# Nanobody mutations against an Eggerthellaceae response regulator

Target, a response regulator transcription factor from Eggerthellaceae (possibly a single domain): SRDRRGERDLEARVCLAAARYKLSPREQEVLAIWATGHTGAYIEKQLFISKNTVKTHLNHIYAKTKTANREELLELLEALDEQS

Starting nanobody, numbered sequentially rather than by an antibody scheme: QVQLQESGGGLVQAGGSLRLSCAASGTTLRFKVVGWYRQAPGKERELVAGITSTGTTKYADSVKGRFTISRDNAKNTVYLQMNSLKPEDTAVYYCAVVNLFARPGSPTGFYWGQGTQVTVSS

All structures and binding outcomes here were computed, not measured.

Mutant 1. The starting nanobody, the first reference, had two CDR3 residues changed: Phe101 to Asp and Pro104 to Phe. Phe101 had rested against the target's helical Glu7, Leu10, Glu11, Val14 and Ala32, and Pro104 against its loop residues Gly37 and His38. Following these mutations, predicted binding fell sharply. No reliable pose emerged, perhaps because a carboxylate suits neither the greasy residues nor the glutamates there.

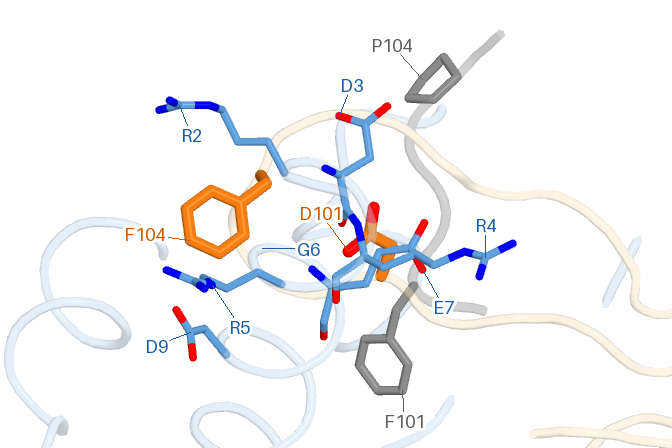
Phe101 to Asp and Pro104 to Phe, overlaid on the reference pose near target Arg2 to Glu7, with old side chains gray, new ones orange and target residues blue. Dashes in these pictures mark polar contacts in a single prediction; the text counts only contacts that most of the models share.

Mutant 2. Ser53 to Leu replaced a CDR2 residue hydrogen-bonded to target Glu29, and Phe101 to Ala removed the ring beside target Leu10 and Val14. In the prediction, the pair severely compromised binding. The complex could not be placed with confidence; losing either the hydroxyl or the ring might explain that.

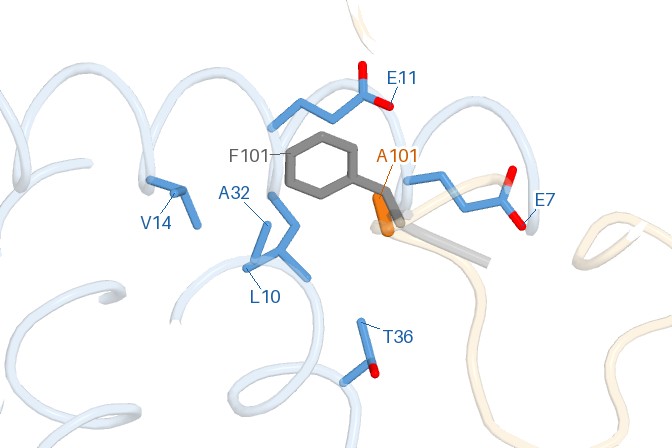
Phe101 to Ala, with target Glu7, Leu10, Val14 and Ala32.

Mutant 3. The binder was changed by Phe101 to Asn and Pro104 to Asp, at its contacts with the target's helices and Gly37–His38 loop. What followed was a large predicted impairment. The pose was again uncertain, and small polar groups were probably poor substitutes for two nonpolar rings.

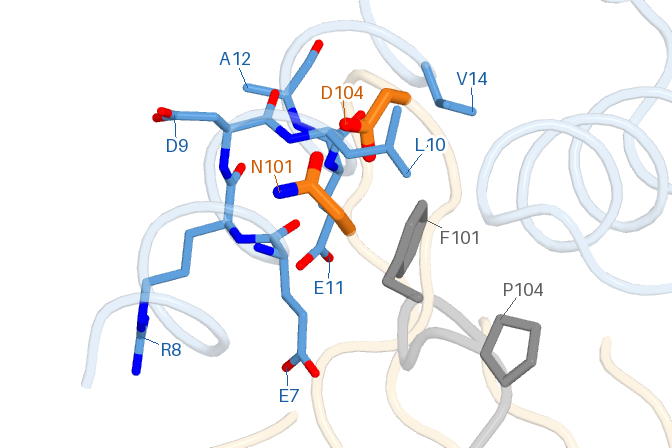
Phe101 to Asn and Pro104 to Asp, overlaid on the reference pose near target Glu7 to Val14.

Mutant 4. Leu100 to Phe and Thr108 to Pro altered CDR3, where Leu100 had lain against target Glu29 and Ile33 and Thr108 had hydrogen-bonded to target Glu7. The combination seemed highly unfavorable to modelled binding. It gave no dependable pose: the phenyl ring may have been too bulky, or proline may have bent the loop.

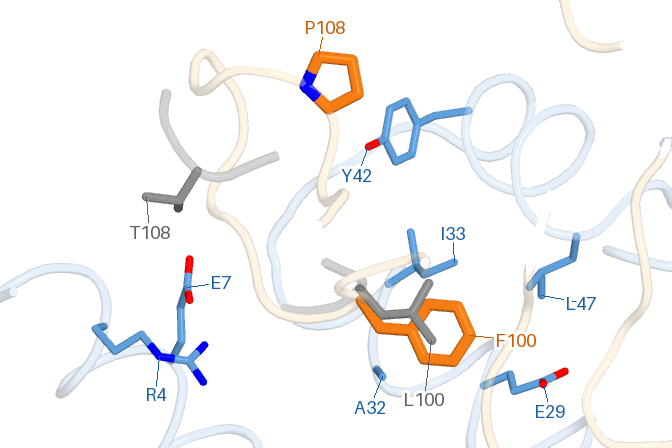
Leu100 to Phe and Thr108 to Pro, with target Glu7, Glu29 and Ile33.

Mutant 5. In CDR2, Gly50 had grazed target Phe48 and Ser53 had bonded to target Glu29. With Gly50 to Tyr and Ser53 to Thr, the binder was expected to bind far less strongly. No convincing complex formed. Both mutations added bulk, so crowding was a possible cause.

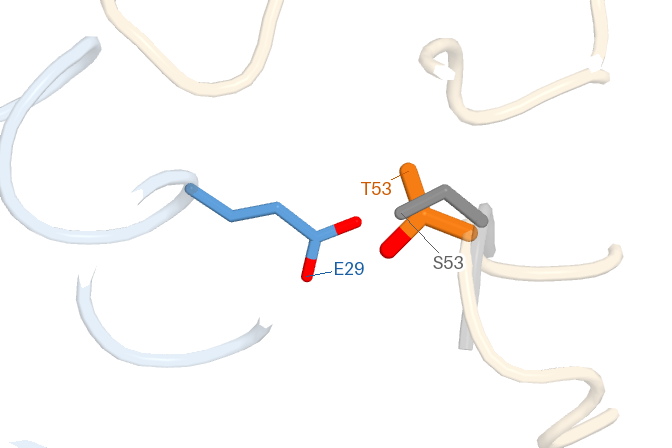
Ser53 to Thr, overlaid on the reference pose beside target Glu29.

Mutant 6. Val98 to Thr and Arg103 to Ile changed CDR3 residues that had leaned on target Gln46 and brushed target Thr36 and His38, respectively. Following these mutations, the target was predicted to be bound about as well as before. Both new residues made only glancing contacts. Binder Ser106 gained a hydrogen bond to target Glu7, while Phe101 and Pro104 each lost some packing. Neither original side chain seemed essential, and the reference was unchanged.

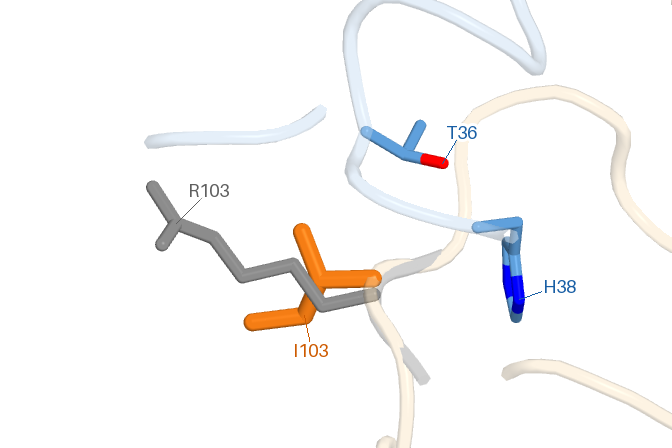
Arg103 to Ile, with target Thr36 and His38.

Mutant 7. Asn99 to Lys replaced a CDR3 hydrogen-bond partner of target Glu7, and Phe101 to Ser removed the ring packed nearby. By the calculation, binding suffered greatly. No trustworthy pose remained, suggesting that a positive charge near the glutamate could not make up for the ring.

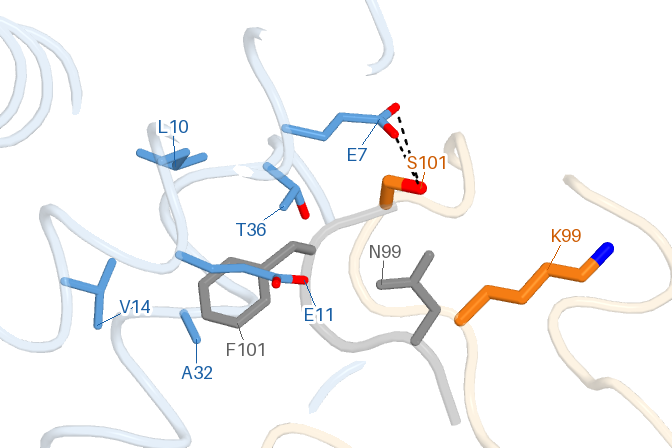
Phe101 to Ser and Asn99 to Lys, with target Glu7, Leu10 and Val14.

Mutant 8. The binder was changed only by Phe101 to Pro, at the contact with target Leu10, Val14 and their neighbors. The result was a severe predicted impairment, with no settled pose. This mutant isolated position 101. Proline might have distorted the backbone, but the missing ring was the explanation common to every replacement there.

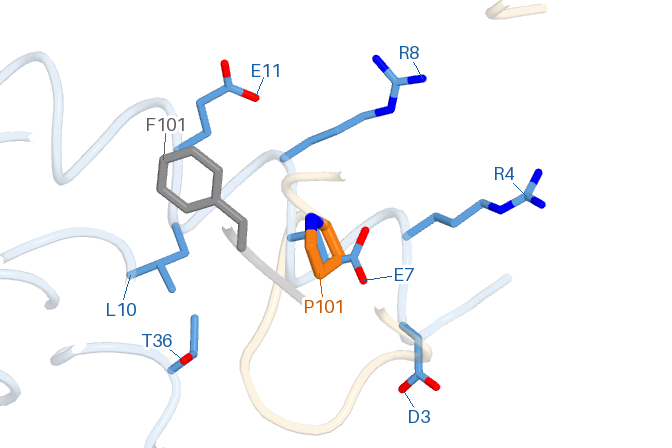
Phe101 to Pro, overlaid on the reference pose near target Glu7, Leu10 and Glu11.

Mutant 9. Val33 to Gln in CDR1 and Gly50 to Tyr in CDR2 enlarged residues that had, respectively, packed against and skimmed target Phe48. Together they seemed unfavorable to predicted binding. Gln33 hydrogen-bonded to target Arg26, Glu29 and Gln46, and Tyr50 to the Phe48 backbone. However, the pose shifted, and binder Thr52 and Lys58 lost their packing on Phe48. The new bonds apparently came at the cost of a better overall fit.

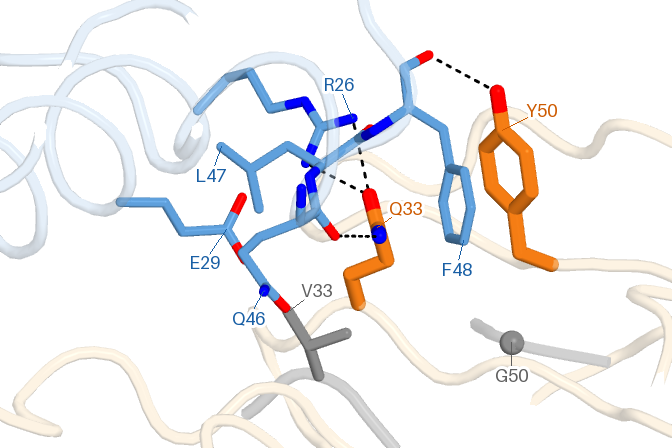
Val33 to Gln and Gly50 to Tyr, with target Arg26, Glu29, Gln46 and Phe48.

Mutant 10. Thr54 in CDR2 had touched target Pro25, while Pro107 in CDR3 had no lasting contact. Given Thr54 to Val and Pro107 to Gly, the binder was expected to bind more strongly. Val54 packed against target Pro25 and Glu29 and made a backbone hydrogen bond to Glu29; Gly107 still had no steady partner. A methyl in place of a hydroxyl plausibly suited the proline ring, though a more flexible CDR3 could also have helped. This became the reference.

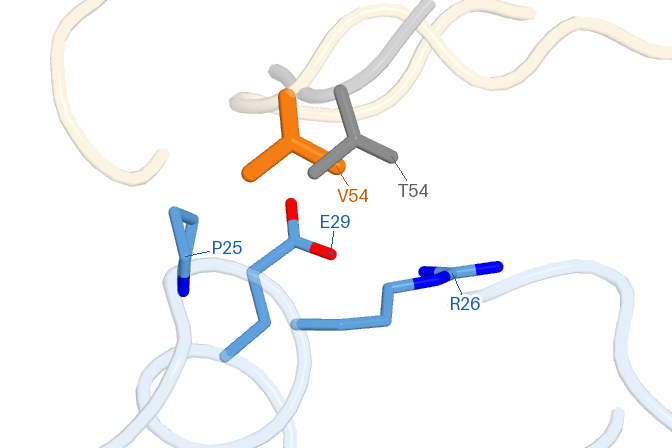
Thr54 to Val, with target Pro25, Arg26 and Glu29.

Mutant 11. Val54 to Arg and Thr108 to Tyr replaced the new contact with target Pro25 and Glu29 and a hydrogen bond to target Glu7. Following these mutations, modelled binding was much weaker. Arg54 lay near target Arg26, where like charges probably repelled, and Tyr108 found no stable partner. The pose moved, and binder Phe31 lost the contacts it had by then with target Glu11, Cys15 and Gln28.

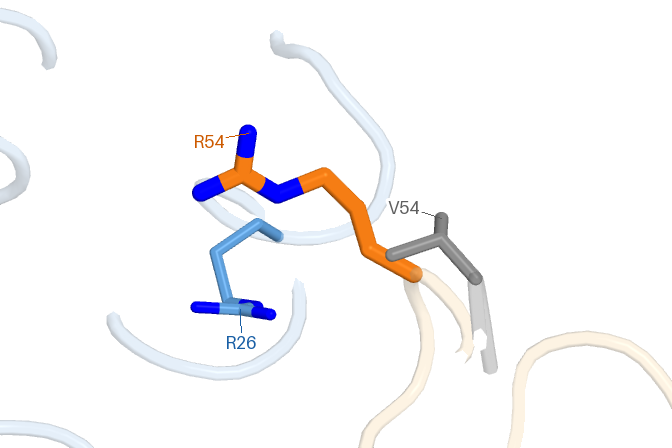
Val54 to Arg beside target Arg26, with the old binder overlaid on the new pose.

Mutant 12. Ile51 to Met changed a CDR2 residue at the fringe of target Phe48. In the prediction, it boosted binding. Met51 remained peripheral, while binder Leu100 gained packing on target Ala32 and Phe31 lost it on target Gln28. Direct contacts did not explain the gain, which may have reflected a subtle reseating of the loops. This became the reference.

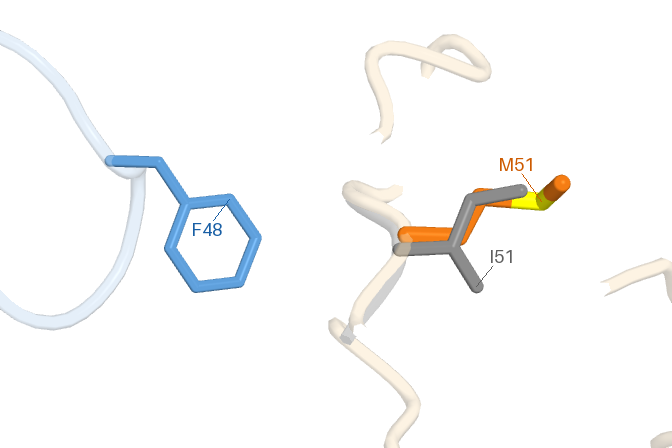
Ile51 to Met, with target Phe48.

Mutant 13. The binder was changed by Thr56 to Gly and Thr108 to Asn. In this reference, CDR2's Thr56 only brushed target Arg26 and Phe48, while Thr108 bonded to target Glu7. No net effect on binding was predicted. Gly56 kept the faint contacts and Asn108 lost the bond, so both threonines looked dispensable. The reference stood.

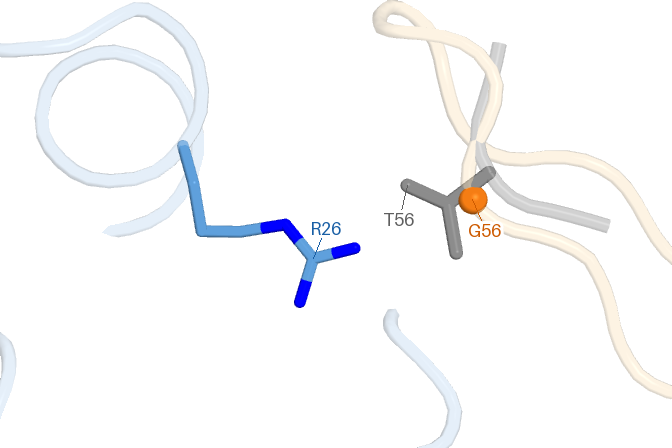
Thr56 to Gly, with target Arg26.

Mutant 14. Val54 to Ile lengthened the side chain on target Pro25 and Glu29, and Arg103 to Asp reversed a charge loosely touching target Glu7, Thr36 and His38. The pair seemed detrimental to computed binding. Ile54 added packing on target Arg26, Asp103 formed a salt bridge with target Arg2, and binder Thr108 lost its bond to Glu7. The salt bridge may have been worth little, since chain ends are often mobile.

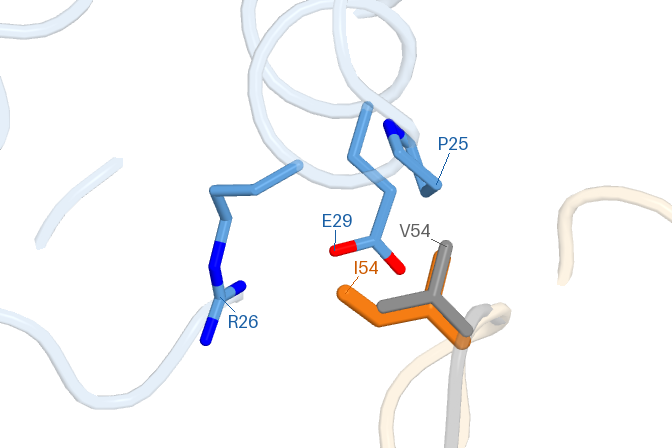
Val54 to Ile, with target Pro25, Arg26 and Glu29.

Mutant 15. Thr52 in CDR2 had hydrogen-bonded to target Glu29 and packed on target Leu47 and Phe48, while Thr108 had bonded to target Glu7. With Thr52 to Val and Thr108 to Glu, the binder was expected to bind much less strongly. Val52 kept the packing but lost the bond, and Glu108 merely grazed target Arg4. The missing hydroxyl at 52 was a likely cause, although added negative charge near Glu7 could also have hurt.

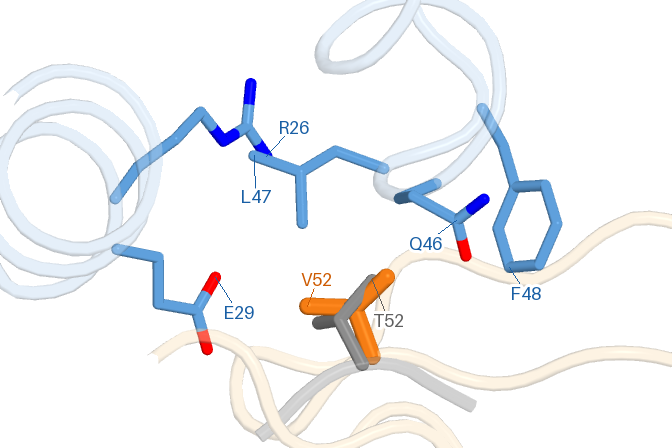
Thr52 to Val, with target Glu29, Leu47 and Phe48.

Mutant 16. Asn99 to Gln lengthened the amide bonded to target Glu7 by one methylene. Following this single mutation, predicted binding dropped steeply. Gln99 lost the hydrogen bond and scarcely reached Glu7, suggesting that the longer side chain fitted poorly.

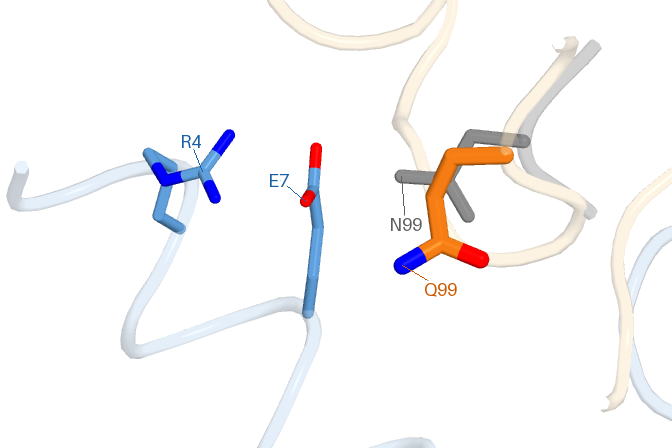
Asn99 to Gln, with target Arg4 and Glu7.

Mutant 17. Ala102 to Val changed a CDR3 residue with a backbone hydrogen bond to target His38, and Thr108 to Ser trimmed a partner of target Glu7. By the calculation, the pair was neutral for binding. Val102 kept the backbone bond, while both Ser108 and binder Asn99 lacked bonds to Glu7. Thus a lost bond alone probably did not explain mutant 16. The reference was retained.

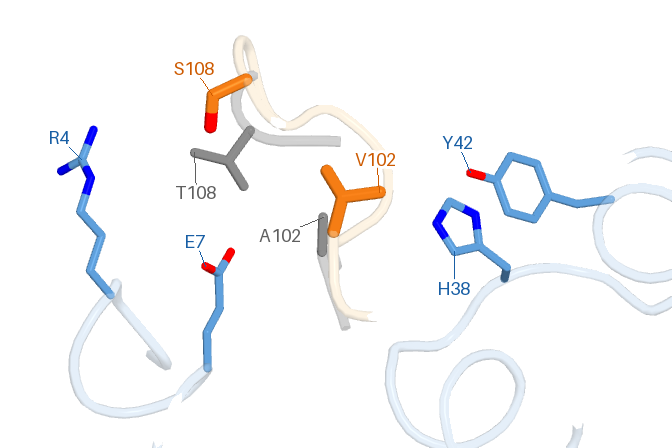
Ala102 to Val and Thr108 to Ser, with target Glu7, His38 and Tyr42.

Mutant 18. The binder was changed by Asn99 to Ser and Ala102 to Asp, at hydrogen bonds to target Glu7 and His38. What followed was a predicted enhancement of binding. Both bonds persisted, though binder Thr108 let go of Glu7. The compact serine may have fitted better, but the contacts did not show which mutation helped. This became the reference.

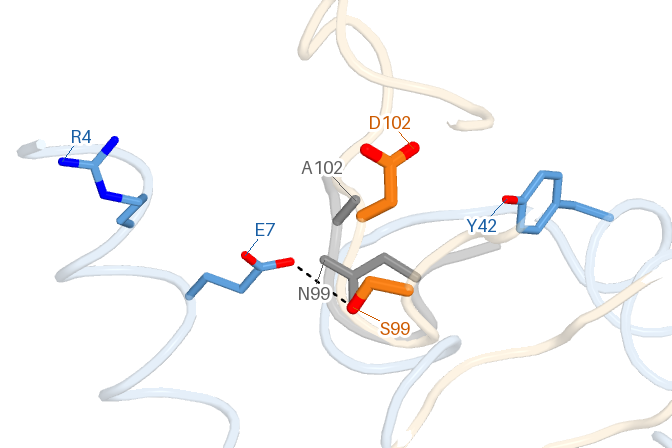
Ala102 to Asp and Asn99 to Ser, with target Arg4, Glu7 and Tyr42.

Mutant 19. Val54 to Ala shrank the residue on target Pro25 and Glu29, and Pro104 to Arg replaced the ring against target Thr36, Gly37 and His38. The combination seemed to weaken modelled binding. Ala54 kept its contacts and added target Arg26, whereas Arg104 made no lasting contact. Losing the proline's fit was the likelier cause, though it was not isolated.

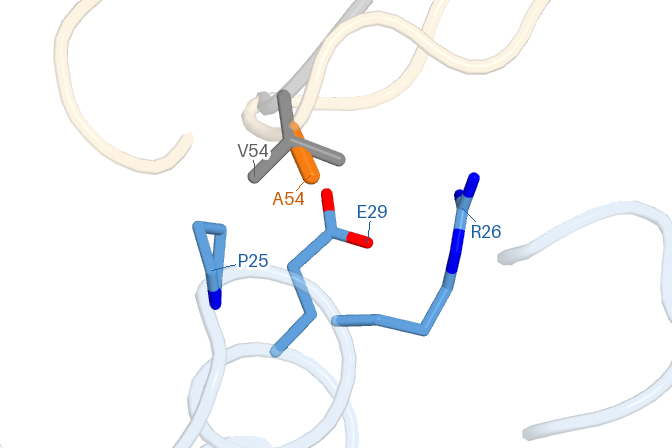
Val54 to Ala, with target Pro25, Arg26 and Glu29.

The best design was mutant 18, carrying Ile51 to Met, Thr54 to Val, Asn99 to Ser, Ala102 to Asp and Pro107 to Gly. It had a confidently modelled interface and was predicted to bind far better than the starting nanobody.

Final sequence: QVQLQESGGGLVQAGGSLRLSCAASGTTLRFKVVGWYRQAPGKERELVAGMTSVGTTKYADSVKGRFTISRDNAKNTVYLQMNSLKPEDTAVYYCAVVSLFDRPGSGTGFYWGQGTQVTVSS

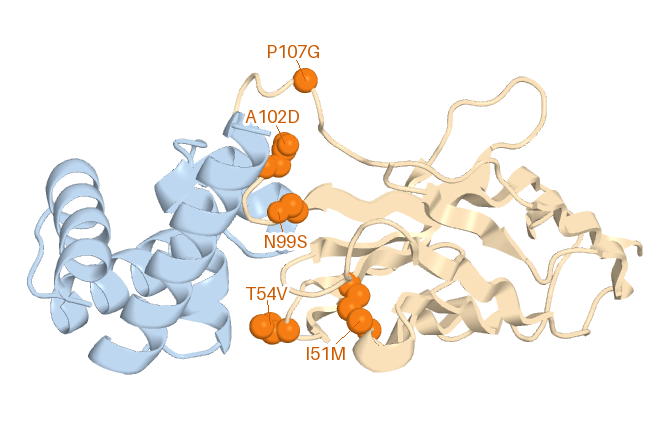
The final complex, with the target pale blue, the binder pale orange and side chains that differ from the start as orange spheres.

The predictions favored a nonpolar CDR3 core, with Phe101 against target Leu10, Val14 and Ala32, and Leu100 against target Ala32 and Ile33. Beside it, they favored a short hydrogen-bond donor at 99 for target Glu7, and Pro104 against the target's Gly37–His38 loop. Position 102 bonded through its backbone and accepted varied side chains. In CDR2, the favored arrangement was small hydroxyl residues at 52 and 53 for target Glu29, valine at 54 against target Pro25, and methionine at 51, probably acting indirectly.

The clearest things to avoid were replacing Phe101 and lengthening residue 99. Paired mutations also cautioned against bulk near target Phe48, positive charge beside target Arg26, and proline, tyrosine or glutamate at binder position 108. Extra hydrogen bonds or salt bridges did not by themselves ensure better predicted binding.